# Side-chain swaps in a minibinder against NADH-quinone oxidoreductase subunit C

The target is NADH-quinone oxidoreductase subunit C from Methanomicrobiales.

Target sequence: MMEPQTIVEITIGDVIPKAEQAKKDGHRLVLMSCTKIEDTFEIVYTYEKNLKLANYRITVKQEDEIPSISGIYWGSFVYENEINDLYGLNVKGINIDFKGTFFQTSVKHPFNVTITRGDDACQNR

Starting binder: GLTVEELLKKIIKLMKQRLKDVKKYLPKNSEIYKKQIKFIKFFIKKFEKALKEVEKKGVKLSFN

Computed backbone of the complex, before any changes:
Amino acid sequence: MMEPQTIVEITIGDVIPKAEQAKKDGHRLVLMSCTKIEDTFEIVYTYEKNLKLANYRITVKQEDEIPSISGIYWGSFVYENEINDLYGLNVKGINIDFKGTFFQTSVKHPFNVTITRGDDACQNR
Amino acid sequence: GLTVEELLKKIIKLMKQRLKDVKKYLPKNSEIYKKQIKFIKFFIKKFEKALKEVEKKGVKLSFN
């Protein structure tokens, strides 16, 4: 049985420390979701441990730079590329960055992927 | 490094896990549930198709 979701508002500056604390505490990253509200965007980071959710929200404008959590939760790149592609937002430092082509994967348009880490430290999934 | 095939397989696995989590944790009558289900199914189908095409031709990713 899922408990009702509570959402805690945090700042952009809290994004990395919260992801680090969640990882240290043994949480999984379940979802990143984005909703456009008038001229702002709400991004919710949903973490889970022992069937309980912890939801943290940032509210950003189109031009704001948002740090990627893919250095902490490797698989976050799927959400972060999705958010950048769909909303034109600026999640920066994504470990596997499709650079706006996440929805364009075909034989005629191979991936243009940039990896921001050049070593073997990406094995934390 | 990861090949394009390996990366696509990992993405598909992540999306399938995302589907399970959405079905488990989000209210099924909510708009966010419906939106997430549509997005996830679209991405799984798209990346599975891309994986089949890449397996026929072989494409490598470059990692730094």
């Amino acid at each position: 049985m899922m408990e009702p979701q509570t959402i805690v508002e945090i700042t952009i500056g809290d994004v990395i420390p919260k992801a680090e604390q969640a990882k240290k505490d043994g949480h999984r990253l379940v979802l990143m979701s984005c909703t456009k509200i008038e001229d702002t965007f709400e991004i919710v980071y949903t973490y889970e441990k022992n069937l309980k959710l912890a939801n943290y929200r940032i509210t950003v404008k189109q031009e704001d730079e948002i740090p990627s959590i893919s250095g902490i939760y490797w698989g976050s790149f799927v959400y972060e590329n999705e958010i950048n592609d769909l909303y034109g937002l600026n999640v920066k430092g994504i470990n596997i960055d499709f650079k706006g082509t996440f929805f364009q994967t075909s034989v005629k348009h191979p991936f243009n992927v940039t990896i921001t880490r050049g070593d073997d430290a990406c094995q934390n999934r | 490094g990861l090949t394009v095939e390996e990366l696509l397989k990992k993405i598909i696995k992540l999306m399938k896990q995302r589907l399970k989590d959405v079905k488990k944790y989000l209210p099924k009558n909510s708009e966010i549930y419906k939106k997430q289900i549509k997005f996830i199914k679209f991405f799984i189908k798209k990346f599975e198709k891309a994986l089949k095409e890449v397996e026929k031709k072989g494409v490598k990713l470059s990692f730094n």

Every structure and change in binding described here is computed, not measured.

## Round 1: I32L

I32L, in the binder's second helix, is predicted to stabilize the complex. Isoleucine only grazes target S33, whereas leucine settles against it, and binder K46 gains a hydrogen bond to the backbone of target F102. Moving the side chain's branch outward probably improves the fit. This variant becomes the current lead.

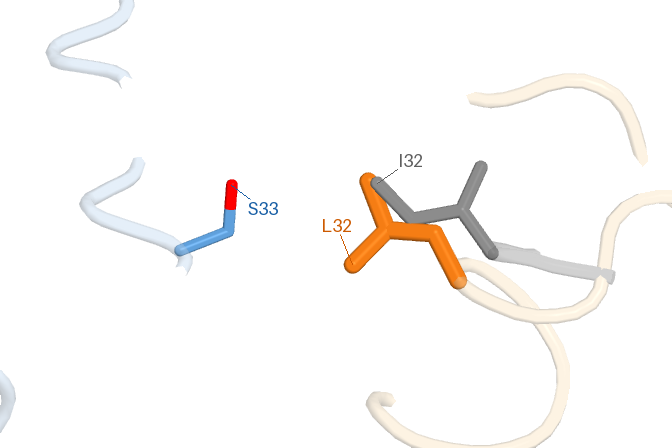
I32L beside target S33, with the old side chain gray, the new one orange and the target in blue. In every panel, a dashed line is a polar contact in that particular model; the text goes by what most predictions agree on, which may be fewer bonds.

## Round 2: E53I

Introduced into the current lead, E53I produces a predicted loss in binding. The helix 2 glutamate has no steady partner in the lead; isoleucine rests against target V107, and the binder shifts. The added nonpolar contact apparently does not repay that movement, and E53 stays.

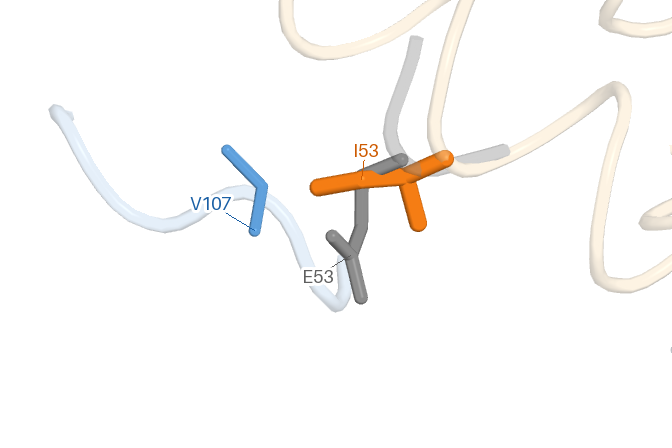
E53I with target V107.

## Round 3: K46E

The expected effect of K46E on affinity is detrimental. From helix 2, lysine hydrogen-bonds to the backbone of target F102 and F103 and lies against T105. Glutamate, unable to donate such bonds, meets target S106 instead. The binder moves, separating its M15 from target V78 and F102 and breaking the hydrogen bond from its K35 to target Y87. Losing the donor is a likely cause, and lysine is kept.

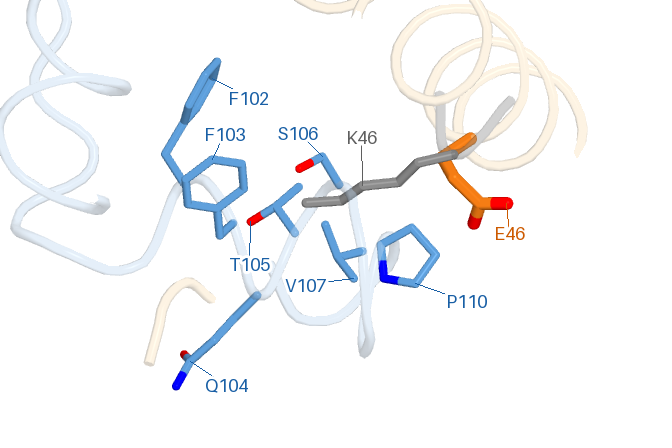
K46E among target F102, F103, Q104, T105, S106, V107 and P110.

## Round 4: Q17L

The binder carrying Q17L underperforms the current lead in predicted binding. The helix 1 glutamine brushes target R28, while leucine finds no lasting partner. So faint a contact hardly explains the loss. The swap is dropped.

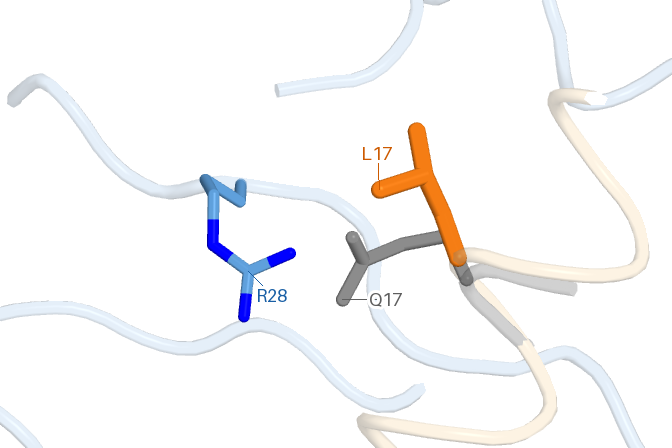
Q17L near target R28.

## Round 5: K46L

Upon K46L, the complex is expected to form less readily. Leucine leans on target F103 but gives up lysine's hydrogen bonds. In the shifted pose, binder L7, R18 and F43 gain contacts, while L14, M15 and K35 lose their hold on target W74, F102 and Y87, respectively. Nonpolar packing seems a poor substitute for bonding to the target backbone, so K46 stays.

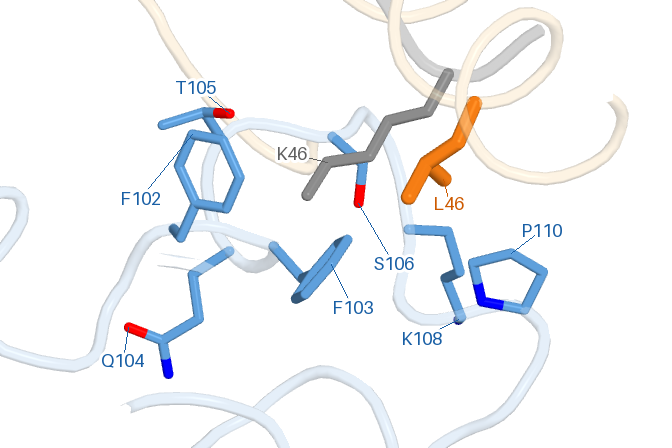
K46L among target F102, F103, Q104, T105, S106, K108 and P110.

## Round 6: N64V

Once N64V is made, the binder is predicted to grip about as tightly as the current lead. The terminal asparagine shares a backbone-to-backbone hydrogen bond with target I115. With valine, the pose changes and the bond disappears, suggesting that it contributes little. The lead is unchanged.

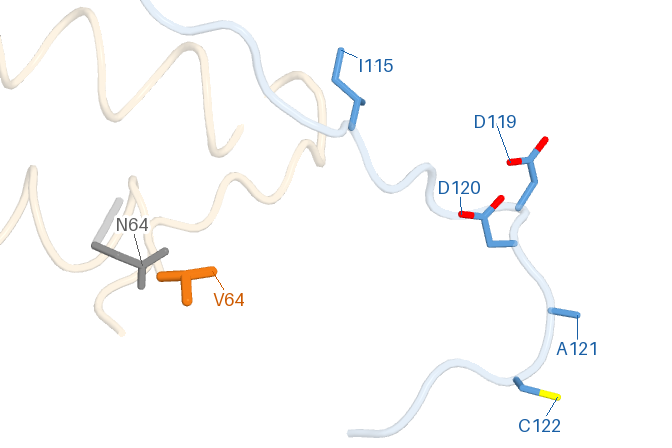
N64V with target I115, D119, D120, A121 and C122.

## Round 7: R18V/N64Q

R18V/N64Q greatly destabilizes the modelled complex, and the binder cannot be placed reliably. In the lead, R18 on helix 1 lies against target Y79 and forms a salt bridge with target E82. Valine has neither the reach nor the charge for this. Since the terminus tolerates N64V, R18V is the likelier cause, but it is not tested alone. Both swaps are discarded.

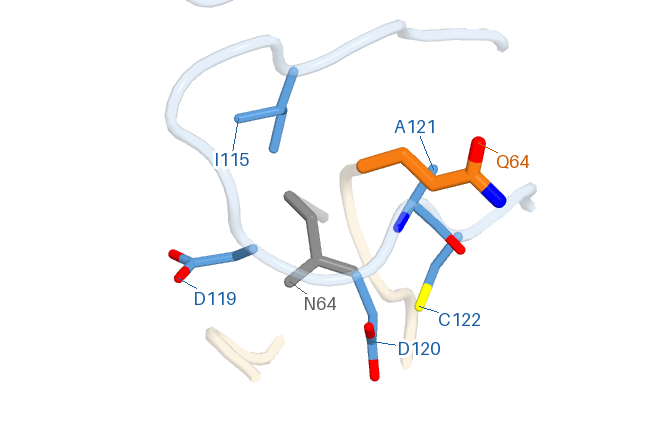
N64Q, laid onto the earlier design's pose, with target I115, D119, D120, A121 and C122.

## Round 8: K46G

Placed in the current lead, K46G produces a computed loss in binding. Glycine keeps none of lysine's contacts with target F102, F103 and T105, and the binder repositions. Glycine can also loosen a helix, but the missing side-chain donor is an explanation that fits glutamate and leucine too. Lysine remains.

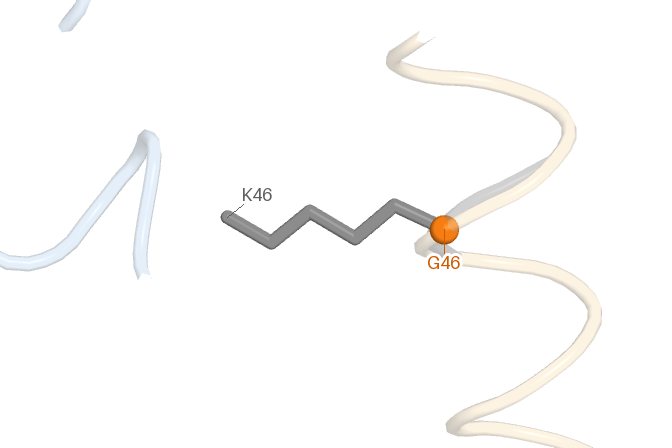
K46G, with the old binder laid onto the new pose and no target residue near enough to draw.

## Round 9: P27L/E53Y

The predicted effect of P27L/E53Y on affinity is unfavorable. Binder loop position 27 makes no lasting contact either way, and Y53 only skims target V107. Binder L7 and F47 pick up target W74 and F98, but binder M15 and F43 let go of target F102 and E82. These mixed changes single out neither swap, and both are dropped.

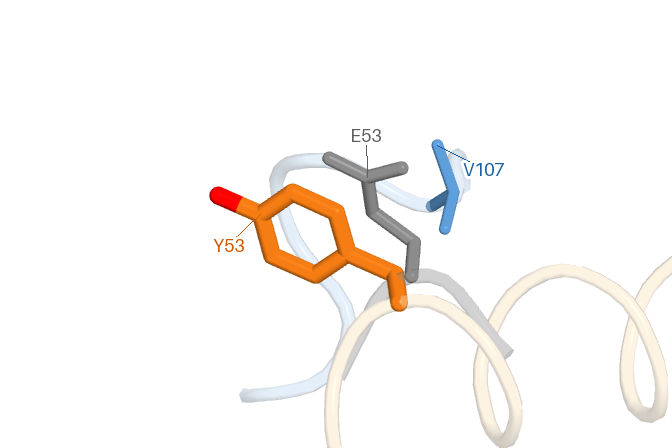
E53Y with target V107.

## Round 10: Y25W

The binder carrying Y25W falls far short of the current lead in predicted binding. On helix 1, tyrosine hydrogen-bonds to target E48 and nestles among E48, L51 and L53. Tryptophan keeps that packing and adds target M2, but loses the bond. The binder shifts, and its F43 leaves target E82. The site appears to prefer a well-placed hydroxyl to a larger ring, and Y25 stays.

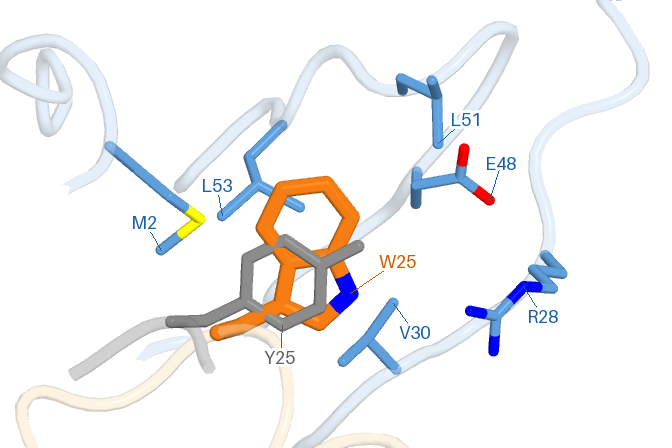
Y25W among target M2, R28, V30, E48, L51 and L53.

## Round 11: L7F

Upon L7F, the complex is expected to form far less readily. The helix 1 leucine sits against target I96, whereas the variant has no dependable pose. A rigid ring may crowd this spot, though there are no new contacts to confirm it. Leucine is retained.

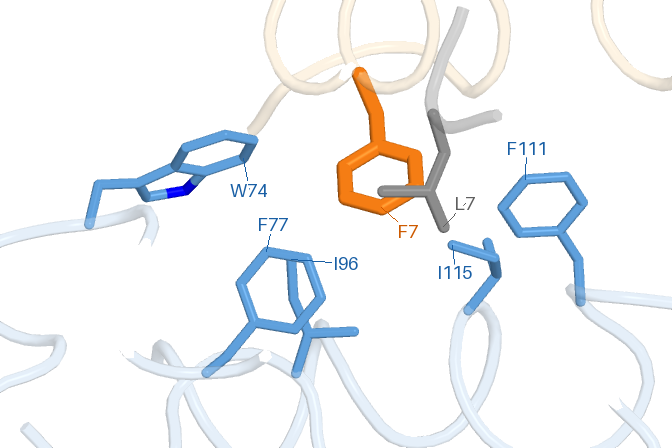
L7F with target W74, F77, I96, F111 and I115.

## Round 12: L8A/Q36L

Once L8A/Q36L is made, the binder is predicted to grip far more loosely, and its placement becomes uncertain. In the lead, Q36 on helix 2 touches target L31, while L8 on helix 1 has no steady target partner. Alanine might weaken the binder's own fold, or leucine might suit position 36 poorly. The effects cannot be separated, and neither swap is kept.

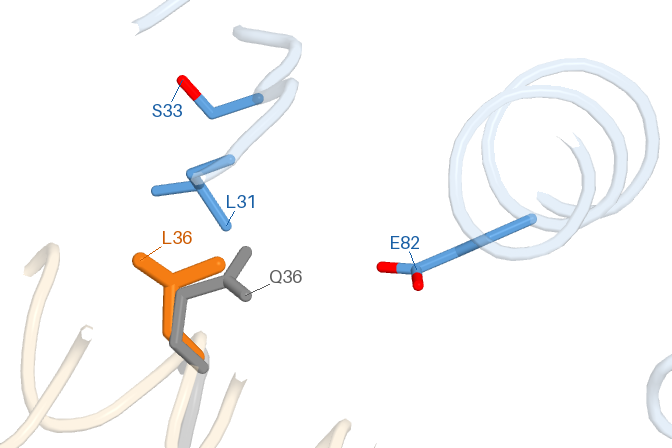
Q36L, laid onto the earlier design's pose, with target L31, S33 and E82.

## Round 13: L14F

L14F strongly destabilizes the modelled complex. Leucine on helix 1 fits against target W74, G75 and F77; phenylalanine instead meets G75, V78 and Y79. The binder moves, and its M15, F42 and F43 lose target F102, F103 and E82, respectively. The extra bulk probably pushes both helices out of place. L14 stays.

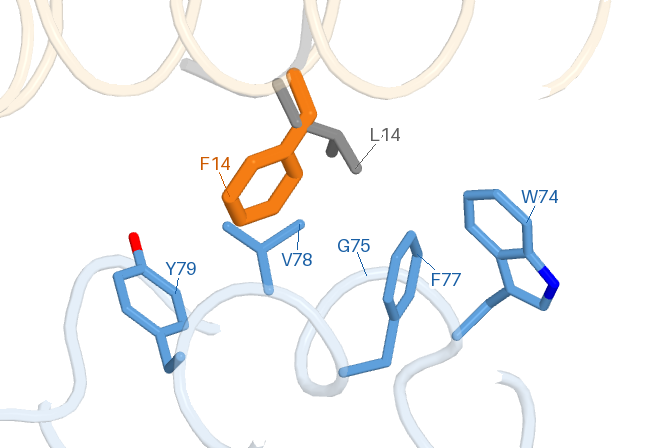
L14F against target W74, G75, F77, V78 and Y79.

## Round 14: M15Y

Introduced into the current lead, M15Y produces a predicted gain in binding. Tyrosine preserves this helix 1 position's packing against target V78 and F102, and also reaches target E82 and hydrogen-bonds to it. Binder K46 gains a bond to the backbone of target T105. A ring tipped with a hydroxyl seems well matched to a nonpolar patch bordered by a carboxylate. The swap joins I32L in the lead.

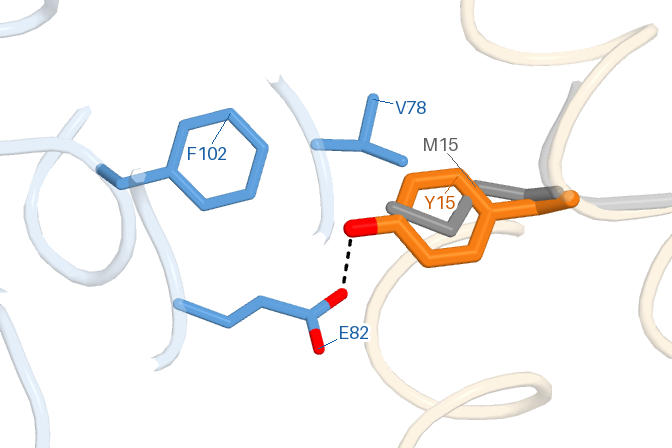
M15Y with target V78, E82 and F102.

## Round 15: F39L/F43S

The expected effect of F39L/F43S on affinity is beneficial. On helix 2, position 39 trades target L86 for F103. Position 43 gives up packing against target E82, F102 and F103, keeping only a light touch on F103. As the binder resettles, its L7 reaches target F77 and its L14 reaches target V78, although K46 stops packing against target T105. Smaller side chains may let helix 1 seat better, but neither swap can be credited alone. Both are carried forward.

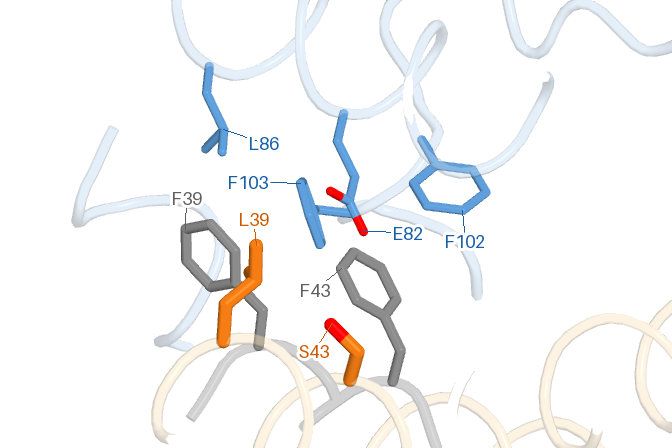
F39L/F43S with target E82, L86, F102 and F103.

## Round 16: V4L/A50N

The binder carrying V4L/A50N roughly matches the current lead in predicted binding. Neither original residue steadily engages the target. L4 on helix 1 now meets target F111, and N50 on helix 2 grazes target T105 and F111. In the altered pose, binder K35 hydrogen-bonds to target Y87 and the backbone of C34. The added contacts bring no evident benefit, and the pair is set aside.

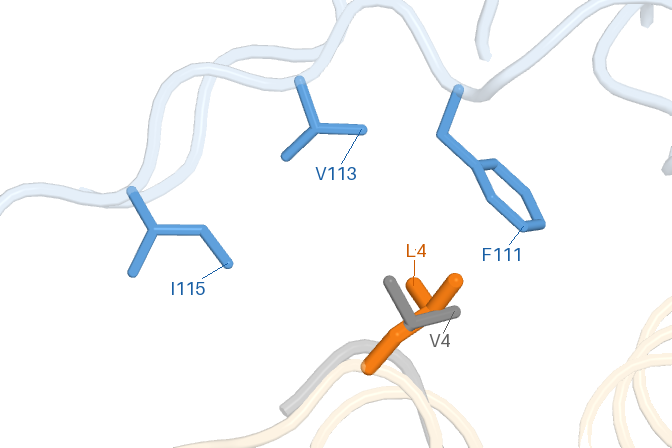
V4L with target F111, V113 and I115.

## Round 17: F42A/S43V

Upon F42A/S43V, the complex is predicted to form less readily. On helix 2, alanine loses the ring's contact with target F103, while valine takes up packing against that residue. Binder L14 also loses target V78. The missing ring, renewed bulk at position 43, or both may be responsible. Neither swap is adopted.

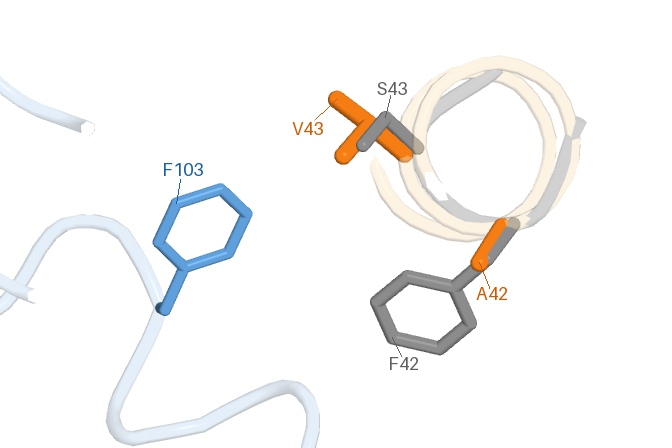
F42A/S43V beside target F103, with the old binder laid onto the new pose.

## The resulting design: M15Y/I32L/F39L/F43S

The best design is the lead from round 15. It is predicted to bind far better than the starting binder, and its interface is modelled with confidence.

Final binder: GLTVEELLKKIIKLYKQRLKDVKKYLPKNSELYKKQIKLIKFSIKKFEKALKEVEKKGVKLSFN

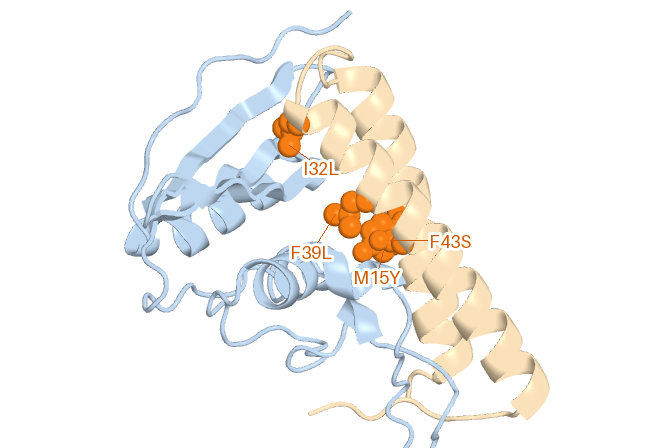
The whole final complex, with the target pale blue, the binder pale orange and the M15Y/I32L/F39L/F43S side chains as orange spheres.

## What this target wants

The predictions favor a first helix that lays aliphatic side chains, L7, I11 and L14, on the target surface around W74, F77, V78 and I96. The same helix supplies precise polar partners: Y15 and R18 for target E82, D21 for target R28, and Y25 for target E48.

On the second helix, they favor leucine at position 32 and the smaller L39/S43 pair. Binder Q36 stays against target L31, while binder F42 and F47 cover target F103 and F102. Lysine is preferred at position 46 over every replacement tried, plausibly because it can hydrogen-bond to the target backbone, although in the final model its contact is packing against target F103.

The predictions disfavor phenylalanine at binder positions 7 and 14, tryptophan at 25, leucine at 17 and isoleucine at 53. Paired swaps also suggest caution in replacing binder R18, Q36 or F42. Extra bulk or an extra contact is not enough by itself: the enlargement that helps here preserves existing packing and adds a matched hydrogen bond.